Designing a minibinder for mitochondrial ribosome-recycling factor

The target is mitochondrial ribosome-recycling factor, which helps release ribosomes after translation. The site is a largely helical surface bordered by a short strand.

Target sequence: MSYSRVILKMNVLLNSKTLSLIFLLGSLDSITVVTADGKLALNQISQISMKSPQLILVNMASFPECTAAAIKAIRESGMNLNPEVEGTLIRVPIPK

The 93-residue starting binder meets it with two helices: SPDEEEERILRRIIRRLRFVIRYLRMIIRFLERRIRRARNRIRQGDEESREELRWYQRPLRRFRRALAEFEQDLRDLQRDLRRVRRRIRREQQ

Predicted complex (target, then binder):
Amino acid sequence: MSYSRVILKMNVLLNSKTLSLIFLLGSLDSITVVTADGKLALNQISQISMKSPQLILVNMASFPECTAAAIKAIRESGMNLNPEVEGTLIRVPIPK
Amino acid sequence: SPDEEEERILRRIIRRLRFVIRYLRMIIRFLERRIRRARNRIRQGDEESREELRWYQRPLRRFRRALAEFEQDLRDLQRDLRRVRRRIRREQQ
């Protein structure tokens, strides 16, 4: 058995850009947003979707009053993200 | 002993491979949930979600293939470990 081949395959998987993007989506779901009604997870007050590998959309249409709190929470999450707002739609560009 | 060193290497690789398999299963389940949500939006008329659906489906196929390969690798390594352990036991008697 070539143990080096198995180790290499594991390392290639773990370092993939695709896997890091999926992890980022999951991390966004879990961001705590401080609202007037308490602390909520971002995915409870928004629809988070992947528009492209370079752009995530956070749709606040169901809870538009929380849009500013959501932007603040994304900025302060420590993920080095620069969200941009268009009304109740938050655009989150992903660096290449 | 060369056989005891091989046993230690195999245990370490098997432990790491088990972690990678569990992690990959978690990622696959996450993608499956995202696909269900995207399909629901498409059914409700949001045609723009079709691009998102395709973005999830491609890595899902790759990860399912990788998972199957890693699961086979794990079975192969576990067989090798049993063989090495039998050699060690015979050497001790």

All structures and binding effects here come from computation, not experiment. Substitutions are always in the binder, and the residues contacted are the target's. Each design is built on and compared with the current lead, initially the starting binder.

Q: Arg37 in helix 1 grazes target Asp29, while Trp55 in helix 2 covers Leu21, Ile22, Met50 and Pro53. Would Arg37Asn/Trp55Tyr make a poorer binder?

A: No, it is predicted to be about as good. Asn37 has no lasting contact. Tyr55 trades Leu21 and Ile22 for Ser52 but keeps Met50 and Pro53, so a smaller aromatic ring may suffice.

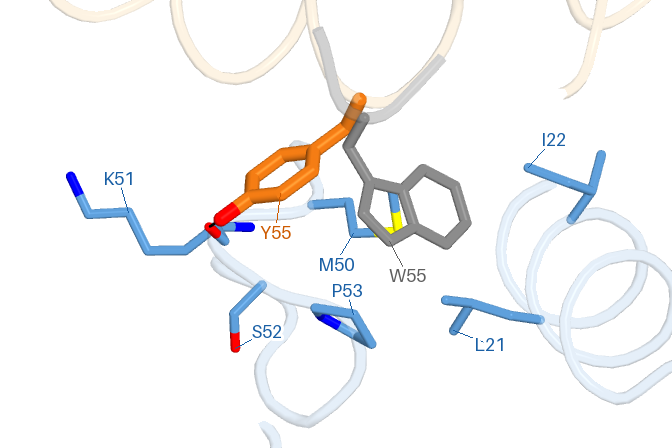
Trp55Tyr (old side chain gray, new orange) beside target Leu21, Ile22, Met50 and Pro53 (blue). Here and below, any dashes link polar atoms that lie close in one sampled model; the text goes by what most predictions agree on, which may be fewer bonds.

Q: In helix 2, Arg62 brushes target Thr18, and Asp80 brushes Met1 and Tyr3. Does Arg62Asn/Asp80Gly bind less or more avidly?

A: Equally avidly, in the model. Neither replacement holds a contact, but there was probably little to lose.

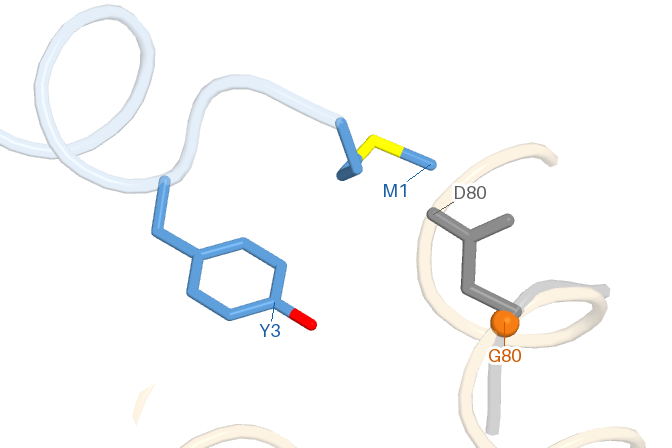
Asp80Gly near target Met1 and Tyr3.

Q: Like Arg62 at target Thr18, Glu69 in helix 2 only just reaches Lys9. Before Arg62Glu/Glu69Ala is ordered, does it hurt binding?

A: No, it is predicted to be essentially neutral. Glu62 makes no steady contact and Ala69 still grazes Lys9, suggesting that neither original charge matters much.

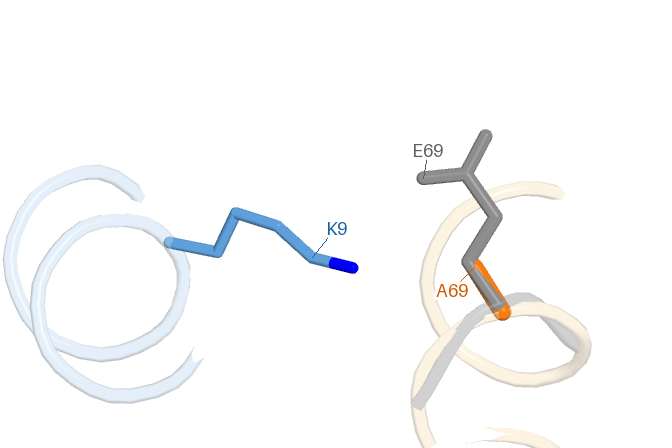
Glu69Ala near target Lys9.

Q: Phe63 in helix 2 rests on target Leu13 and Ile22, and Glu69 skims Lys9. Is Phe63Trp/Glu69Pro likely to reinforce the interaction?

A: No, it likely undermines it. Trp63 keeps both partners and adds Leu19, while Pro69 loses Lys9. Proline may distort the helix, or the larger ring may crowd its neighbors.

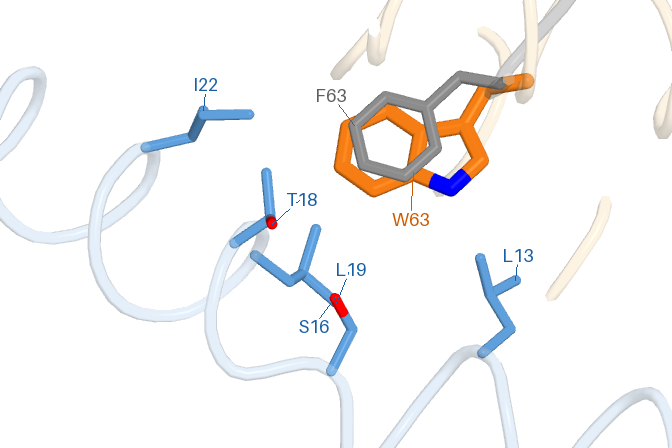
Phe63Trp among target Leu13, Leu19 and Ile22.

Q: Val20 in helix 1 lies against target Met10, and Phe63 against Leu13 and Ile22. Suppose Val20Asn/Phe63Gln were present: would the binder be poorer?

A: Yes, poorer by prediction. Asn20 touches Met10 and Leu13, and Gln63 only Leu19. Polar amides probably pay to shed water against this greasy surface.

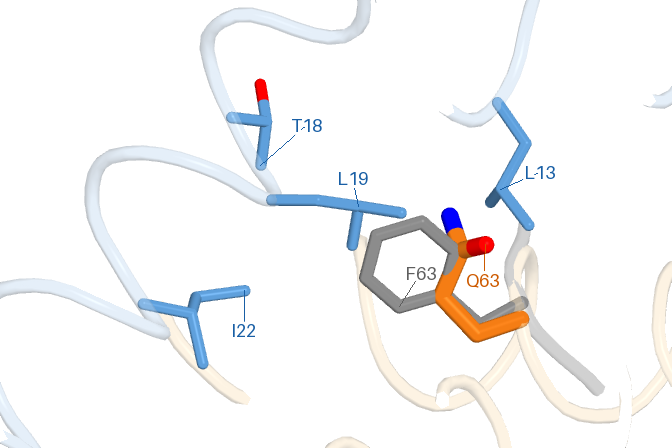
Phe63Gln among target Leu13, Leu19 and Ile22.

Q: In helix 1, Leu17 contacts target Met10, and Tyr23 contacts Leu14 and Leu19. Is Leu17Asp/Tyr23Asp less or more avid than the current lead?

A: Far less avid, as modelled. Neither aspartate holds a contact, and binder Glu6 and Leu10 lose target Tyr3. Short, charged side chains seem ill suited to this nonpolar stretch.

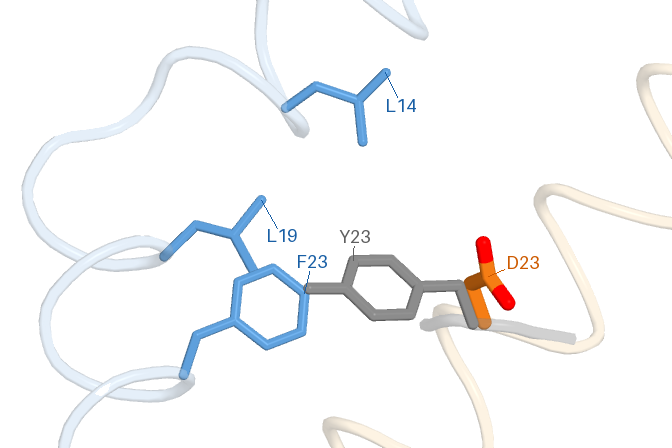
Tyr23Asp beside target Leu14, Leu19 and Phe23.

Q: Leu24 in helix 1 sits on target Leu13, and Trp55 spans Leu21, Ile22, Met50 and Pro53. Would ordering Leu24Arg/Trp55Tyr cost any binding?

A: Yes, predicted binding suffers greatly. Arg24 gives up Leu13 for a hydrogen bond to the Val12 backbone, Tyr55 loses Ile22, and binder Phe63 loses Leu13. Tyr55 was tolerated earlier, so a charge amid nonpolar packing is the likelier cause, though untested alone.

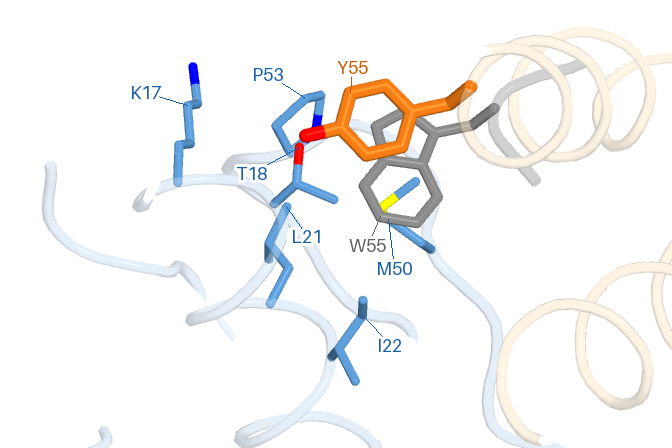
Trp55Tyr beside target Leu21, Ile22, Met50 and Pro53.

Q: In helix 1, Phe30 covers target Ile22, Leu25 and Gly26, and Arg41 leans on Gln47. Is the interaction likely to be reinforced by Phe30His/Arg41Asn?

A: Yes, likely reinforced, and this design becomes the current lead. His30 keeps only Gly26 and Asn41 has no steady partner, but binder Tyr23, Met26 and Ile27 all gain target Phe23. Helix 1 may settle more snugly, though neither substitution can be credited alone.

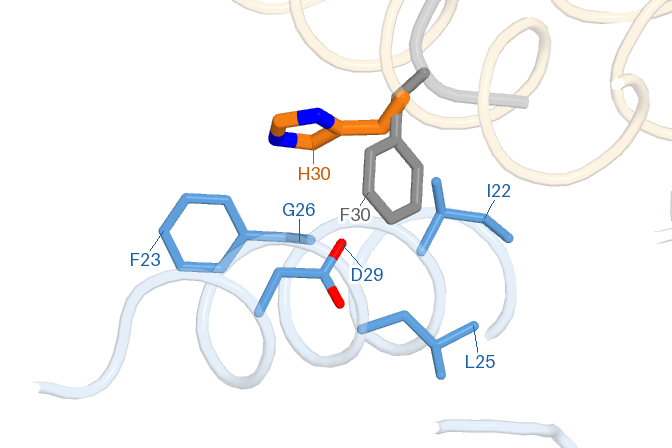
Phe30His near target Ile22, Phe23, Leu25 and Gly26.

Q: Arg34 in helix 1 hydrogen-bonds to the backbone of target Ile48, and Phe70 in helix 2 contacts Lys9, Met10 and Leu13. Would Arg34Phe/Phe70Leu make the binder poorer?

A: No, it is predicted to be better, and both substitutions join the current lead. Phe34 settles on Leu25, while Leu70 only skims the old partners. Salt bridges form from binder Arg33 to target Asp29 and binder Glu48 to target Lys51. These and the new nonpolar contact plausibly outweigh the losses.

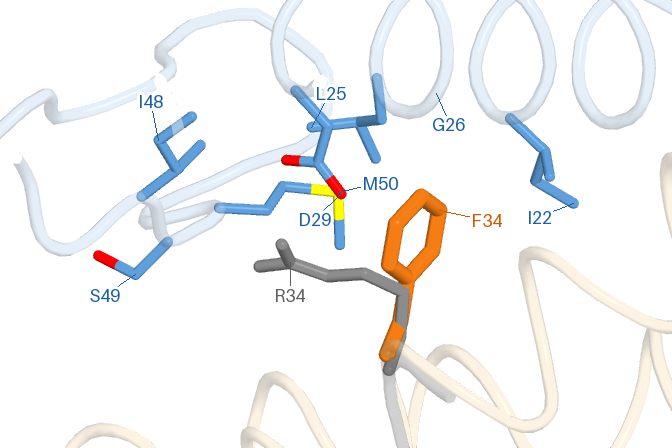
Arg34Phe near target Leu25, Asp29 and Ile48.

Q: Arg37 now pairs with target Asp29 and hydrogen-bonds to the Ile48 backbone, while Glu48 in helix 2 pairs with Lys51. Does Arg37Leu/Glu48Arg bind less or more avidly?

A: Much less avidly, the prediction says. Leu37 merely brushes Ile48, and Arg48 finds no steady partner. Both salt bridges vanish, and Lys51 may repel the arginine. Losing Arg37 was probably tolerable earlier because it was scarcely engaged then.

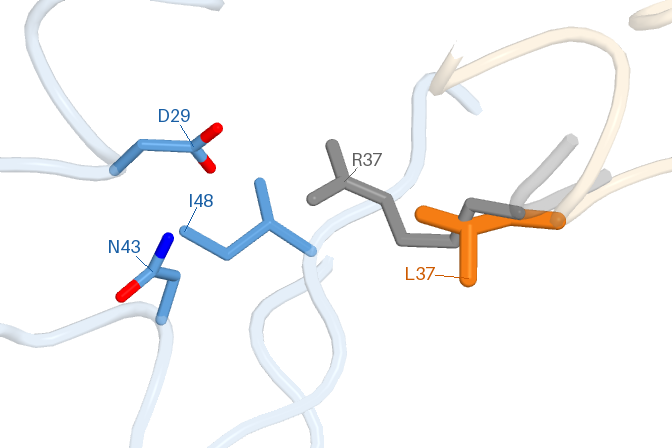
Arg37Leu near target Asp29 and Ile48.

Q: In helix 1, Arg16 lies along target Met10 and hydrogen-bonds to Asn11, and Arg33 pairs with Asp29. If Arg16Leu/Arg33Lys goes on the order sheet, does binding suffer?

A: No, the computed effect is essentially neutral. Leu16 keeps Met10 and Lys33 keeps the salt bridge, so the Asn11 bond appears dispensable.

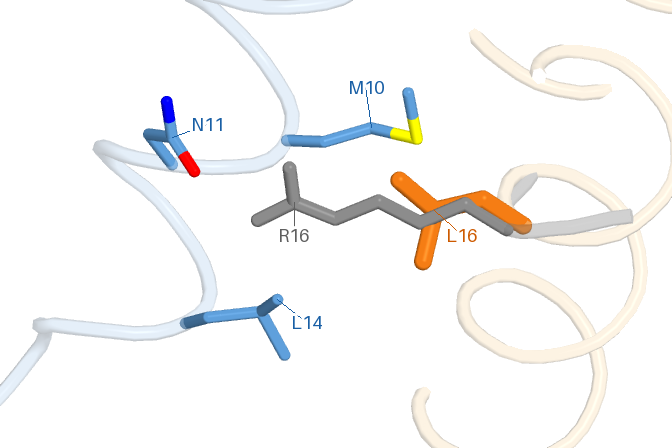
Arg16Leu beside target Met10 and Asn11.

Q: Ile27 in helix 1 nestles among target Leu19, Ile22 and Phe23, and Leu70 skims Lys9, Met10 and Leu13. Is Ile27Phe/Leu70Glu likely to strengthen the interaction?

A: No, it likely weakens it severely. Phe27 keeps all three partners, and Glu70 pairs with Lys9 and touches Leu13, though binder Arg37 loses its backbone bond. The contacts explain little; crowding at 27 or a partly buried charge at 70 is possible.

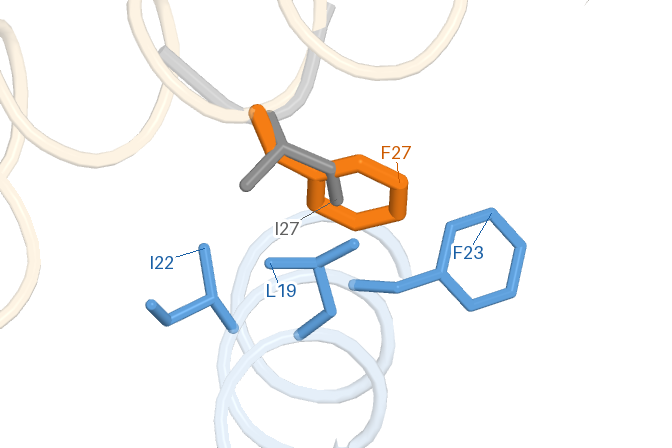
Ile27Phe among target Leu19, Ile22 and Phe23.

Q: In helix 1, Met26 touches target Phe23, and Phe34 touches Leu25. Suppose Met26Phe/Phe34Gln were present: would this be a poorer binder?

A: Yes, far poorer by prediction. Both contacts persist and Phe26 adds Gly26, but binder Arg37 loses its Asp29 salt bridge and binder Glu52 stops packing on Ser49 and Met50. Either substitution might shift the binder against the strand.

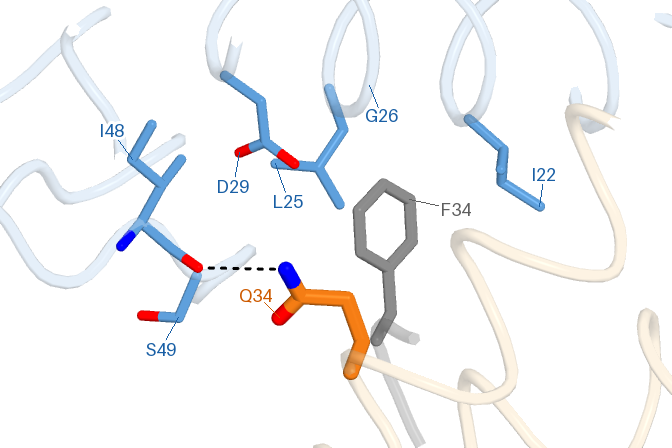
Phe34Gln near target Leu25, Asp29 and Ser49.

Q: Ile27 contacts target Leu19, Ile22 and Phe23, while Arg62 grazes Thr18. Is Ile27Lys/Arg62Ala less or more avid?

A: Far less avid in the model. Lys27 loses Ile22, Ala62 holds no contact, and binder Tyr23 and Met26 lose target Phe23. Position 62 tolerated earlier changes, which suggests, without proving, that the charge at 27 disrupts this nonpolar cluster.

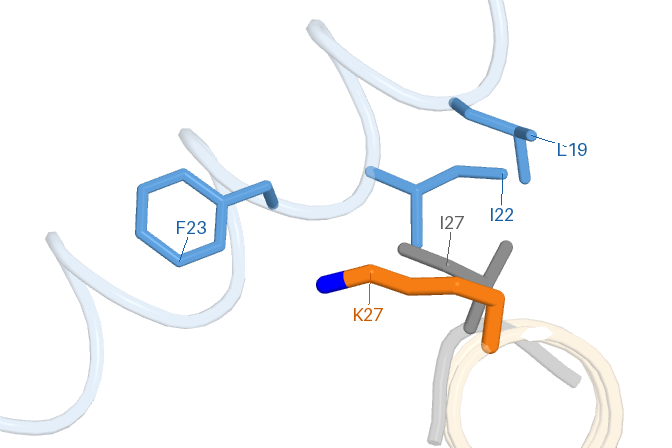
Ile27Lys among target Leu19, Ile22 and Phe23.

Q: His30 rests on target Gly26, and Leu70 lightly touches Lys9, Met10 and Leu13. Before His30Phe/Leu70Ser is ordered, does it hurt binding?

A: No, predicted binding is about unchanged. Phe30 reaches Ile22, Phe23 and Gly26, while Ser70 has no steady contact. The effects may cancel, or both positions may be permissive.

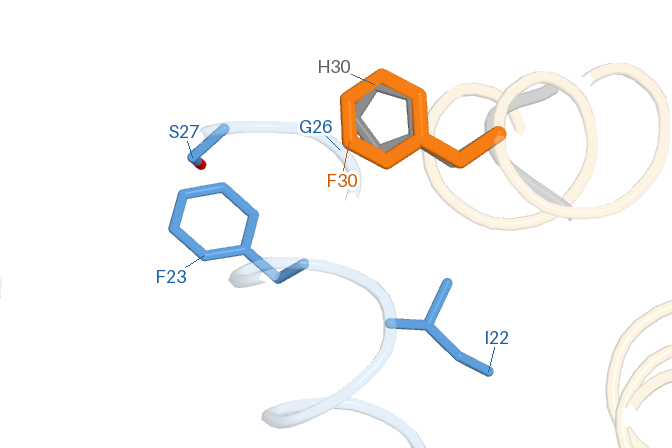
His30Phe near target Ile22, Phe23 and Gly26.

Q: Ile13 in helix 1 contacts target Tyr3 and Ile7, and Glu69 brushes Lys9. Is Ile13Thr/Glu69Tyr likely to reinforce the interaction?

A: No, it likely leaves it as is. Thr13 keeps only Ile7, Tyr69 still grazes Lys9, and binder Glu6 loses its hydrogen bond to Tyr3. This end of the interface seems forgiving.

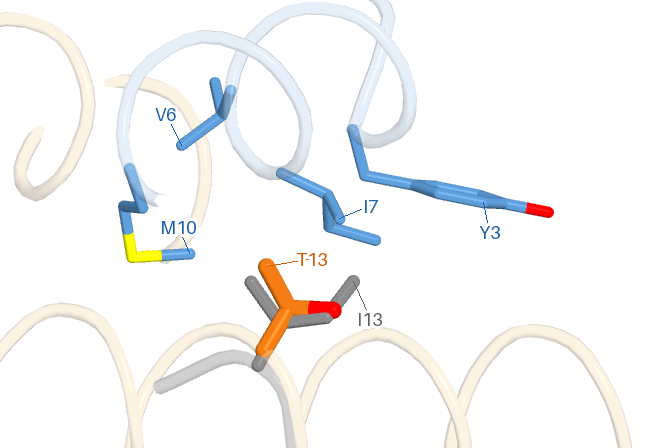
Ile13Thr beside target Tyr3 and Ile7.

The best design carries Phe30His/Arg34Phe/Arg41Asn/Phe70Leu and is predicted to bind far better than the start, with a confidently modelled interface: SPDEEEERILRRIIRRLRFVIRYLRMIIRHLERFIRRARNNIRQGDEESREELRWYQRPLRRFRRALAELEQDLRDLQRDLRRVRRRIRREQQ

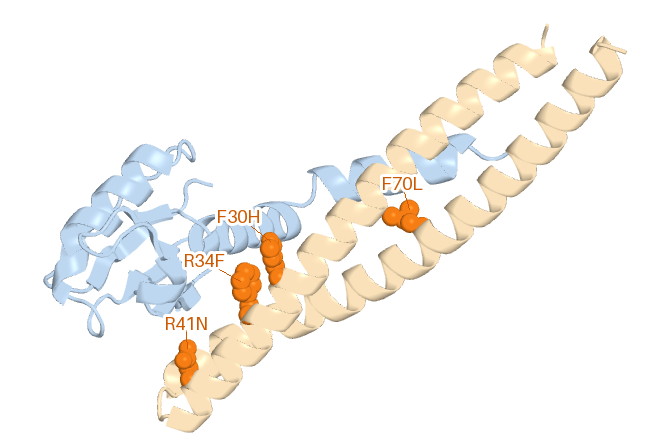
The final complex, with the target pale blue, the binder pale orange and the substituted side chains as orange spheres.

Although substitutions came in pairs, the predictions favor a consistent surface. Binder Leu17, Val20, Tyr23, Leu24, Ile27 and Phe63 give nonpolar cover to target Met10, Leu13, Leu14, Leu19, Ile22 and Phe23. An aromatic ring suits binder position 55, over target Met50 and Pro53, and phenylalanine suits position 34, over target Leu25. At the edge, the predictions favor positive charges at binder 33 and 37 for target Asp29, and a negative one at binder 48 for target Lys51. Binder positions 13, 16, 62, 69 and 80 allow some freedom. The models argue against charged or polar groups in the nonpolar center and against breaking the edge salt bridges and, more tentatively, against extra bulk at 27 or 63 and proline within a helix.